The binder covered a mostly helical surface of a carboxymuconolactone decarboxylase-like domain-containing protein from Cyanophyceae. Aliphatic and aromatic side chains formed a patch there, bordered by polar and charged residues.

Target sequence: MRIPPVEPENADKQLKTVYDAIRKQYGTELNPLKVLAHRPQIMRAVMNLYGAIHAHSETVTDELKELISLRIAQINGCRDYCVPMHTFMLHKQGTDEEKIRNLTRAATSPLFSEAEKVAIEYAERITVPSTTVTEGLFERLKEHYSEDDIVELTAVIGTLNFWTKVIDALEIPLDDVFKHQPVSQPS

Starting minibinder, 66 residues: LREQVEAANDRLGALVEQHFPSKLNEHQGLVMRFLGAEDDDDEAYRSVLRDMEEMEARLRRALAAQ

Computed backbone of the complex, before any changes:
């Protein structure tokens, strides 16, 4: 970890209150937020951005958002944080393990709808530096998504690219809460 | 007001976990808005509370229709 997180003992009163609330909700302070807490305004802006891009959408579903986030994490090589964290989130929300395993081959897998395939390809072409979003791809995107959806999808893609860069550059370690795959509880 | 958001979050969290795991990210987004709001930002808390209650109502209607 290249930048030490702001520890609770070094936090001012406002930040301690935020840390207490995060710990109450998640059982721990989240490492990316503790590092961003060197600039509390940035930390709060990022928390609000997360809320905005995960607002309700009938078409850009939570599962799709996590699938494209995981795919971006794989491409950008955020293997110690982003990959395990988004895999955890997919499992917790009920995505089948086989679908997760086939994400790198989504274009040819029957496990993904055509709408999902085109969104994942869109995310890949935005993320991989040697690629671009062609007119043909964008026309296919418009066959499945409204302009509002495309803005939302693009924002999700941009936000995950932001996170992979921050986490990788600062070598932010995975929080313990994401180190275990969620499982169905026996009754 | 903060207590009202906490109560709404508890109800919504249980509903999502038990019946709508596909809505996890939407719920977590509301949680992040709650946690990111400054302590004295009543407008932010009222907004989050309204959206949590709206989501709960939507999900309970979906559950009743099953």
């Amino acid at each position: 970890m290249r930048i030490p997180p702001v520890e609770p003992e070094n936090a001012d009163k406002q930040l301690k209150t935020v840390y207490d609330a995060i710990r109450k909700q998640y059982g721990t302070e989240l490492n990316p937020l503790k590092v961003l807490a060197h600039r509390p305004q940035i930390m709060r802006a990022v928390m609000n951005l997360y809320g905005a891009i995960h607002a309700h959408s009938e078409t850009v579903t939570d599962e799709l958002k996590e699938l494209i986030s995981l795919r971006i994490a794989q491409i950008n090589g955020c293997r110690d944080y982003c990959v395990p964290m988004h895999t955890f989130m997919l499992h917790k929300q009920g995505t089948d393990e086989e679908k997760i395993r086939n994400l790198t081959r989504a274009a040819t897998s029957p496990l993904f709808s055509e709408a999902e395939k085109v969104a994942i390809e869109y995310a890949e072409r935005i993320t991989v530096p040697s690629t671009t979003v062609t007119e043909g791809l964008f026309e296919r995107l418009k066959e499945h998504y409204s302009e509002d959806d495309i803005v939302e999808l693009t924002a999700v893609i941009g936000t995950l690219n932001f996170w992979t860069k921050v986490i990788d550059a600062l070598e932010i370690p995975l929080d313990d809460v994401f180190k275990h795959q969620p499982v169905s509880q026996p009754s | 007001l903060r207590e009202q958001v906490e109560a709404a979050n508890d109800r919504l969290g249980a509903l999502v976990e038990q019946h709508f795991p596909s809505k996890l990210n939407e719920h977590q987004g509301l949680v992040m808005r709650f946690l990111g709001a400054e302590d004295d930002d009543d407008e932010a808390y009222r907004s989050v509370l309204r959206d949590m209650e709206e989501m709960e109502a939507r999900l309970r209607r979906a559950l009743a229709a099953q």

The binder's second helix made most of the contacts. Its Met32 lay against target Tyr26, Met47 and Tyr50, while its backbone hydrogen-bonded to target Asp62 at one end and Arg44 at the other. The structures and effects on binding described here are a prediction model's presumably sensible estimates, and none was measured.

## Design 1: Glu38 to Lys

Binder Glu38, in the loop after the second helix, rested against target Arg44. Predicted affinity after the edit to Lys was essentially unchanged, and the starting design remained the running best. Lysine also lay against Arg44, so the charge here seemed to matter little.

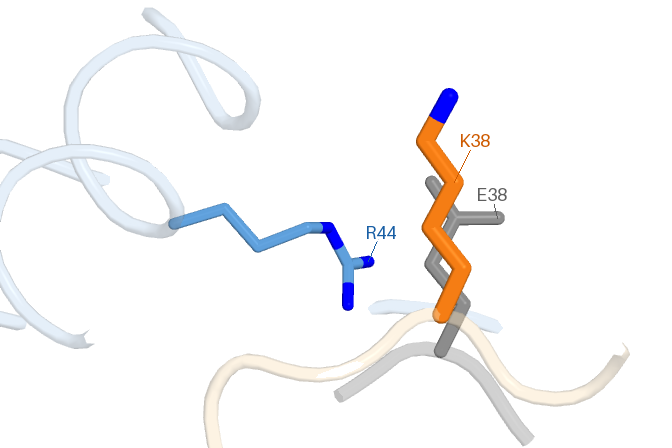
Glu38 to Lys beside target Arg44, with the old side chain gray, the new one orange and the target residue blue. These views use one predicted model apiece and draw its polar contacts as dashes; the text counts only contacts that most of the models share.

## Design 2: Glu26 to Lys, Gln28 to Val, Gly36 to Tyr

Along the binder's second helix, Glu26 hydrogen-bonded to target His56 and, through its backbone, Asp62. Gln28 touched target Tyr50, and the Gly36 backbone bonded to target Arg44. With all three replaced, the binder was predicted to be far looser than the running best. It could not be placed reliably, so the contacts offered no explanation.

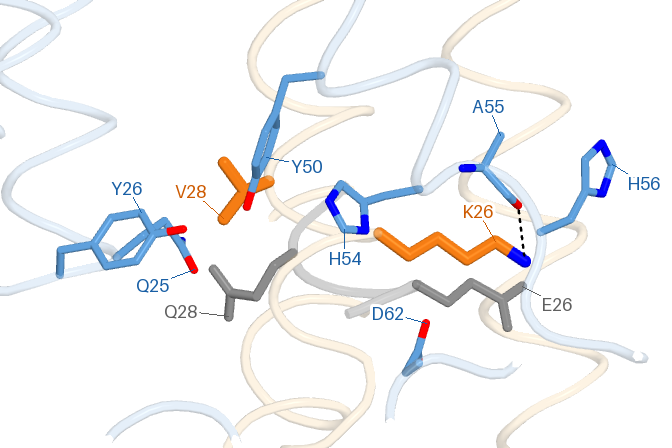
Glu26 to Lys and Gln28 to Val near target Tyr26, Tyr50, His56 and Asp62.

## Design 3: Leu24 to Gln, Arg33 to Thr, Arg58 to Tyr

Binder Leu24 lay against target Met89, Lys92 and Gln93, Arg33 against target Gly51, and Arg58, on the third helix, against target His56. The calculations indicated that these edits together disfavored complex formation. No dependable arrangement emerged, and the loss could not be assigned to one edit.

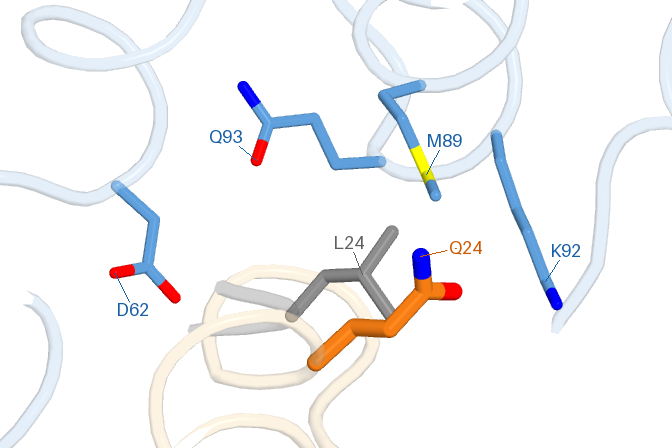
Leu24 to Gln near target Met89, Lys92 and Gln93.

## Design 4: Leu24 to Ile

Here only binder Leu24 changed, where the start of the second helix met target Met89, Lys92 and Gln93. Computed affinity stayed about the same. Isoleucine kept only the Lys92 contact, suggesting that the other two contributed little.

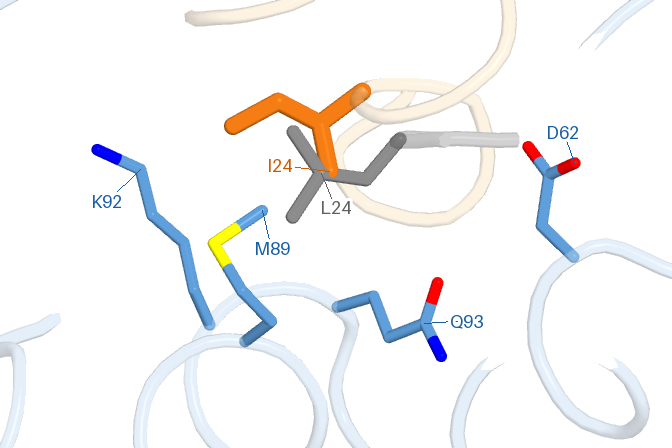
Leu24 to Ile with target Asp62, Met89, Lys92 and Gln93.

## Design 5: Leu24 to Glu, Glu26 to Ser, Gly36 to Asp

These edits altered both ends of the binder's second helix, where Leu24 met the target around Lys92, Glu26 bonded to target His56 and Asp62, and Gly36 to target Arg44. Binding was expected to be much looser than for the running best. The binder's placement was uncertain. A new carboxylate near Asp62 might have been repelled, but nothing isolated that effect.

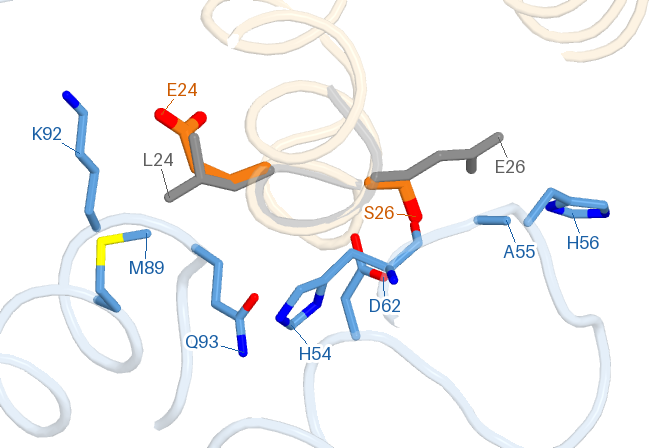
Leu24 to Glu and Glu26 to Ser, laid onto the earlier design's pose, near target His56, Asp62 and Lys92.

## Design 6: Leu35 to Ala

Binder Leu35, late in the second helix, pressed against target Ala21 and Ile22. The calculations indicated that alanine strongly favored complex formation, and this design became the running best.

Ala35 still touched Ile22. Binder Met32 now reached Ile22 as well, and target Met89 exchanged its contact with binder Leu24 for one with Gln28. Leucine was probably too bulky for this spot, whereas alanine, an excellent helix former, may have let the surrounding side chains settle against the target.

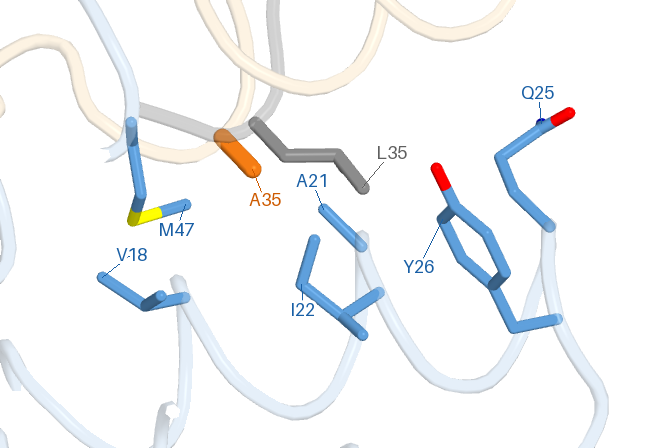
Leu35 to Ala facing target Val18, Ala21 and Ile22.

## Design 7: Arg58 to Asn

With Ala35 carried forward, binder Arg58 both touched and hydrogen-bonded to target His56. Predicted affinity after the edit to Asn was about the same. The shorter side chain made no lasting contact, but hydrogen bonds appeared from binder Lys23 to target Ser57 and from the binder's Leu24 backbone to target Asp62, possibly compensating.

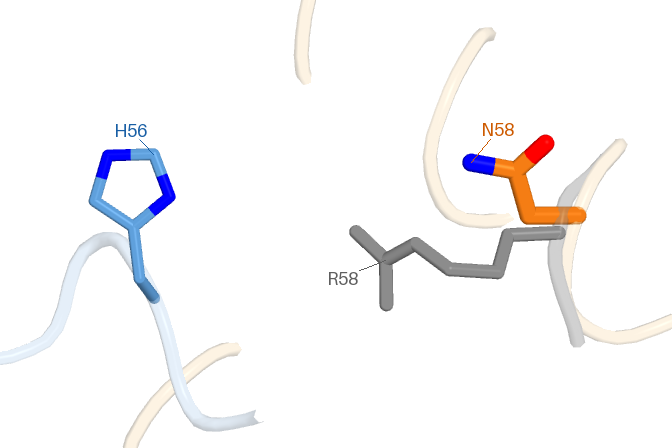
Arg58 to Asn beside target His56.

## Design 8: Gly29 to Gln

Binder Gly29, midway along the second helix, only grazed target Tyr50, Gly51 and His54. The glutamine variant was predicted to bind far more loosely than the running best. There was no trustworthy complex to inspect, but a plausible reading was that the helix passed too close to the target to admit a long side chain.

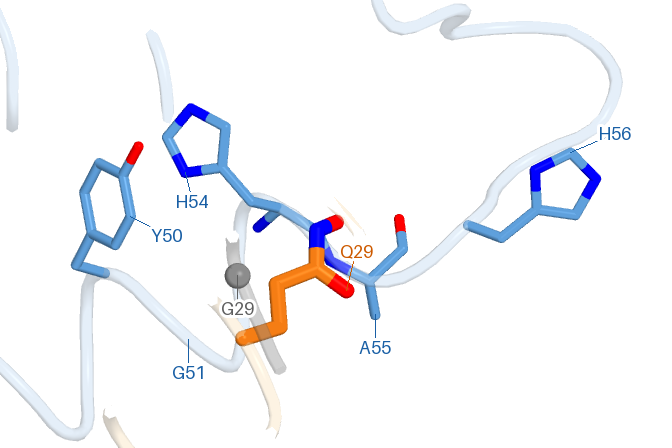
Gly29 to Gln opposite target Tyr50, Gly51 and His54.

## Design 9: Gln28 to Asp

Binder Gln28 now lay against target Tyr26 and Met89. In the calculations, aspartate was roughly neutral toward complex formation, and the running best stood. Asp28 hydrogen-bonded to target Gln25 and Tyr26 and touched Tyr50. The new bonds may only have repaid the cost of stripping water from a carboxylate.

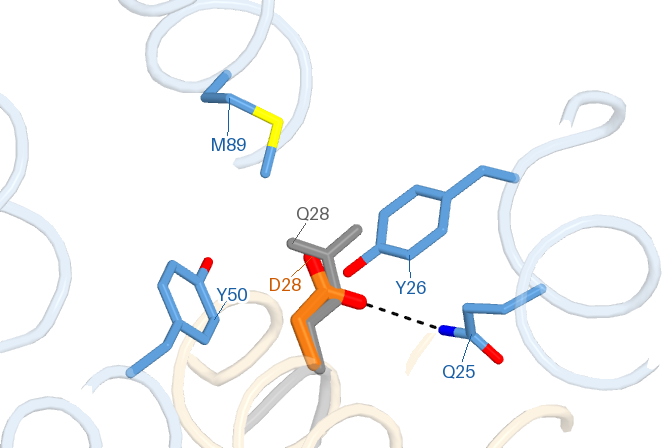
Gln28 to Asp among target Gln25, Tyr26, Tyr50 and Met89.

## Design 10: Gly36 to Ala

Binder Gly36 ended the second helix with a backbone hydrogen bond to target Arg44. Modelled affinity improved with alanine, which joined Ala35 in the running best.

Ala36 kept that bond and added packing against target Arg44 and Met47, although binder Ala37 lost its own backbone bond to Arg44. The methyl group probably filled a small space and may also have steadied the helix.

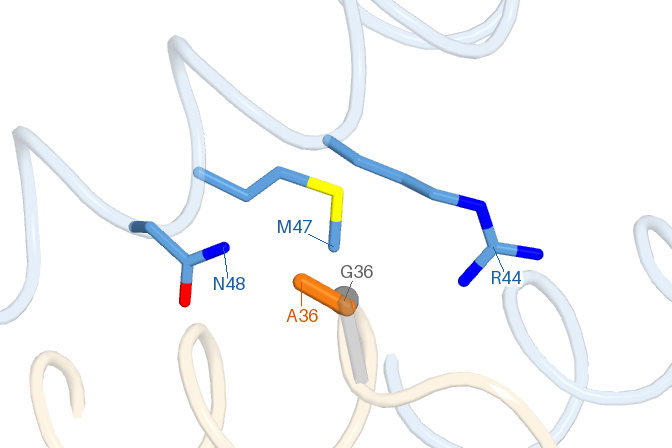
Gly36 to Ala beside target Arg44, Met47 and Asn48.

## Design 11: Leu24 to Thr, Asn25 to Gly, Gln28 to Asp

In the running best, binder Leu24 touched target Lys92, and Gln28 touched target Tyr26. Binder Asn25 lay against target His54, Asp62 and Glu66, hydrogen-bonding to Glu66 and, through its backbone, Asp62. The triple variant was predicted to bind more tightly, and all three edits were carried forward.

Thr24 retained Lys92, Gly25 kept only the backbone bond, and Asp28 bonded to Tyr26 while lying against it and target Tyr50. Binder Asn9 also regained a hydrogen bond to target Gln25. Asp28 alone had been neutral in an earlier background, so reduced bulk at the start of the helix may have helped, but the credit belonged to the combination.

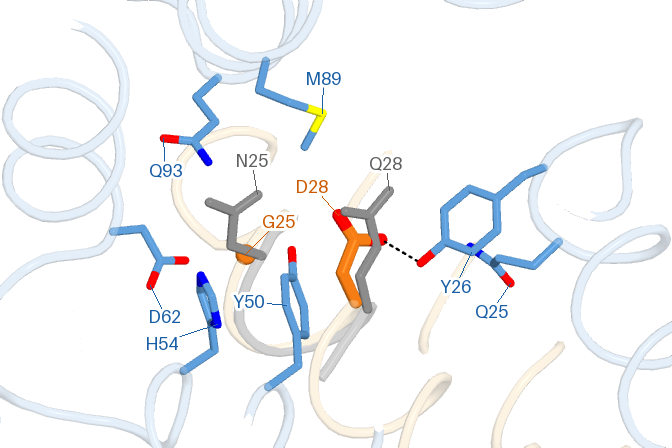
Asn25 to Gly and Gln28 to Asp near target Tyr26, Tyr50, His54 and Asp62.

## Design 12: Phe34 to Leu

Binder Phe34, on the second helix, leaned on target Ala21. The calculations showed leucine to be about neutral toward complex formation. It made no persistent target contact, so the ring's contribution was probably small, or offset by gains such as binder Met32 reaching target Leu33.

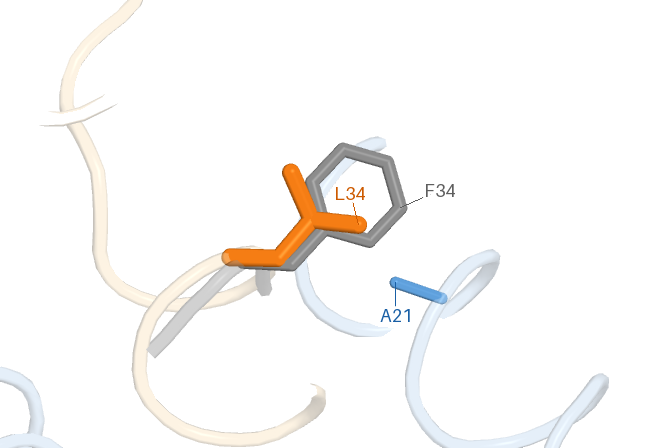
Phe34 to Leu beside target Ala21.

## Design 13: Asn9 to Thr

From the binder's first helix, Asn9 hydrogen-bonded to target Gln25. Expected affinity with threonine was little changed. That bond disappeared, but binder Asp28 formed one to Gln25, suggesting that either partner could satisfy the target's amide.

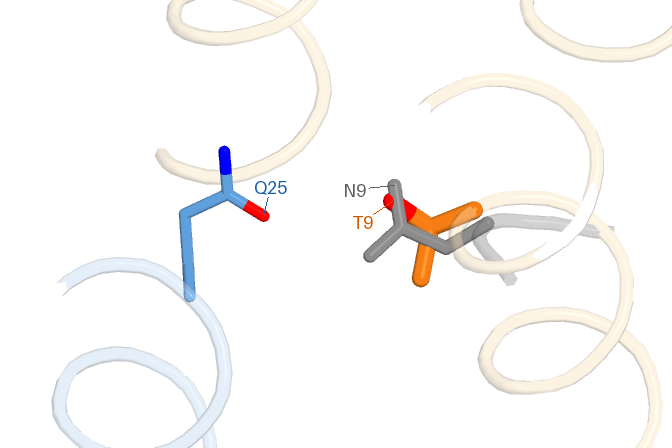
Asn9 to Thr beside target Gln25.

## Design 14: Asp10 to Pro

Binder Asp10, also on the first helix, formed a salt bridge with target Lys24. The proline variant was predicted to bind on par with the running best. The bridge was lost, while binder Val31 gained contact with target Tyr26. Ion pairs exposed to water are often worth little, which may have applied here, though proline remains a risk to any helix.

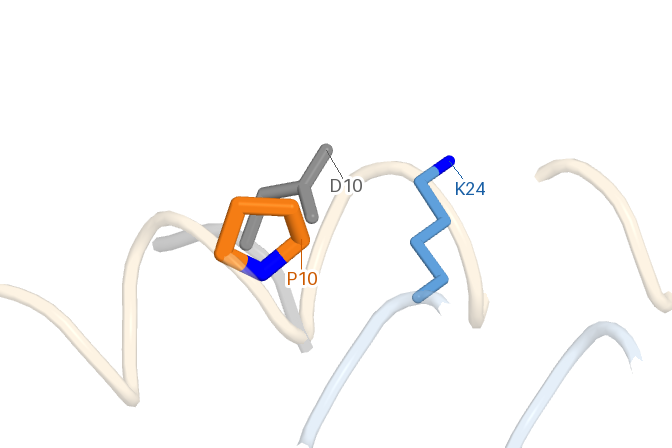
Asp10 to Pro beside target Lys24.

## Design 15: Asn9 to Ser, Glu26 to Thr, Ala36 to Phe

Binder Asn9 bonded to target Gln25, Glu26 engaged target His56 and Asp62, and Ala36 sat against target Arg44 and Met47. The calculations indicated that this set strongly disfavored complex formation.

Ser9 lost contact, while Thr26 kept both partners and added a bond to Asp62. Phe36 extended to target Val18 and Met43, but binder Asp28, Phe34 and Ala35 came away from target Tyr50, Ala21 and Ile22, respectively. The ring may have propped the helix off the surface, although it was never tested alone.

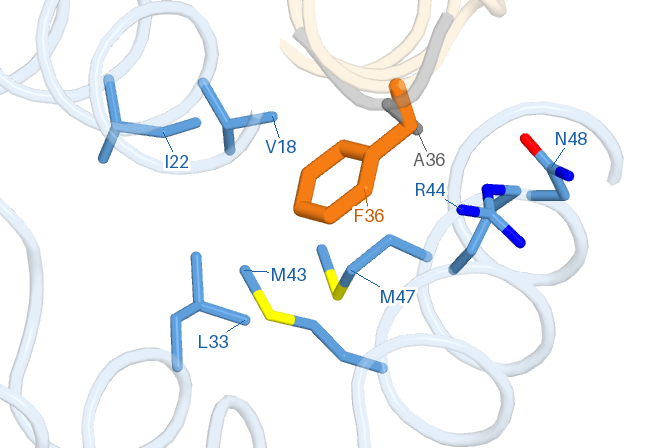
Ala36 to Phe among target Val18, Met43, Arg44 and Met47.

## Design 16: Gly29 to Tyr

Binder Gly29 still just brushed target Tyr50, Gly51 and His54. Predicted affinity fell sharply with tyrosine. The ring lay against target Gly51, Ala52 and Ala55, but binder Glu26, Asp28 and Arg33 lost their packing with target His56, Tyr50 and Gly51, respectively. As with glutamine, the likeliest cause was a lack of room, with the new contacts coming at the neighbors' expense.

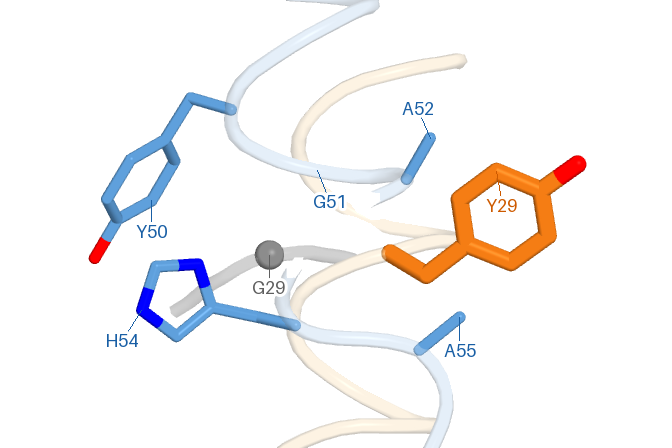
Gly29 to Tyr opposite target Gly51, Ala52 and Ala55.

## Design 17: Arg2 to Asn, Ser22 to Pro, Phe34 to Val

Binder Arg2, on the first helix, skimmed target Thr17 and Ala21. Ser22, in the following loop, lightly touched target Asp62 and Gln93, and binder Phe34 rested on Ala21. The edited binder was computed to be far looser than the running best.

Pro22 met Gln93, but neither Asn2 nor Val34 held a contact, and binder Ala35 parted from target Ile22. Proline may have reshaped the loop, or valine weakened the helix, and the contacts did not settle which.

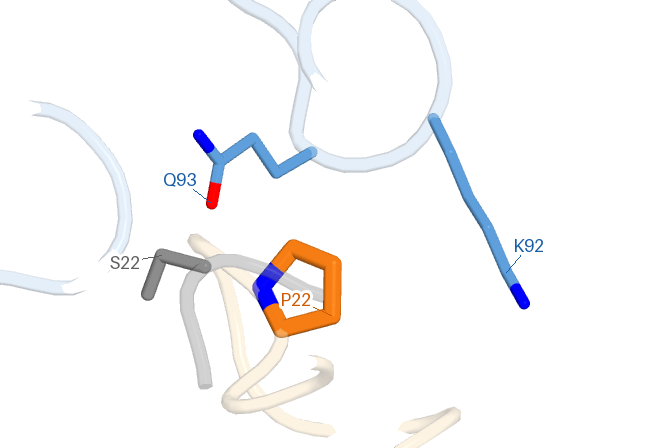
Ser22 to Pro near target Lys92 and Gln93.

## Design 18: Lys23 to Arg

Binder Lys23, just before the second helix, made glancing contact with target His56 and Asp62. By calculation, arginine was about neutral toward complex formation, and it was not kept. Both Arg23 and binder Glu26 gained hydrogen bonds to His56, which perhaps offered little over bonds to water.

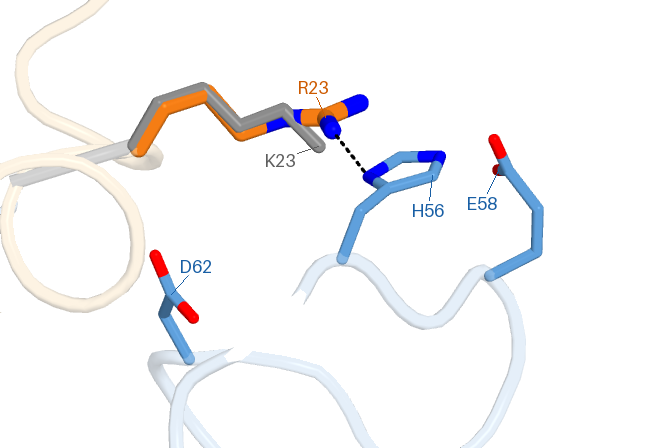
Lys23 to Arg near target His56, Glu58 and Asp62.

## The complex as a whole

The best design overall was design 11: LREQVEAANDRLGALVEQHFPSKTGEHDGLVMRFAAAEDDDDEAYRSVLRDMEEMEARLRRALAAQ

It carried Leu24 to Thr, Asn25 to Gly, Gln28 to Asp, Leu35 to Ala and Gly36 to Ala. Its predicted binding was far better than the starting design's, and its interface was modelled with confidence.

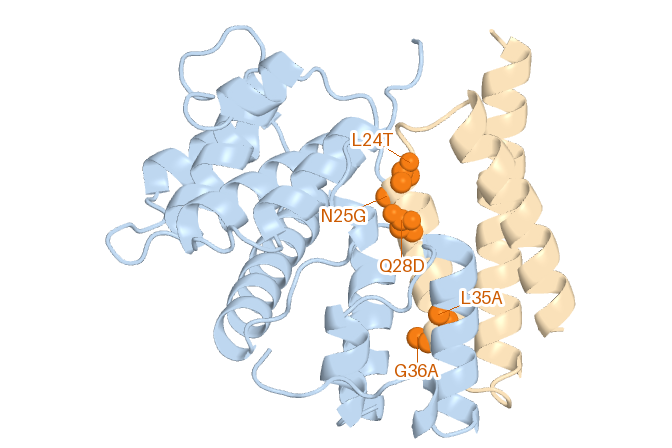
The final complex, with the target pale blue, the binder pale orange and the side chains that differ from the start as orange spheres.

The predictions favored a second helix lying close against the target. At its center, hydrophobic Met32, which was never varied, met target Ile22, Tyr26, Met47 and Tyr50. Backbone hydrogen bonds held the ends, from binder positions 25 and 26 to target Asp62 and from position 36 to target Arg44. The clearest preference was for small binder residues on this face: glycine at 29, and alanine at 35 and 36. Thr24, Gly25 and Asp28 were favored as a set.

Single edits at binder positions 9, 10, 23, 34, 38 and 58 made little predicted difference, even when hydrogen bonds or a salt bridge came or went. What the predictions argued against was bulk at 29 and 35, and probably at 36, where a large side chain could gain contacts of its own while costing the rest of the helix its fit.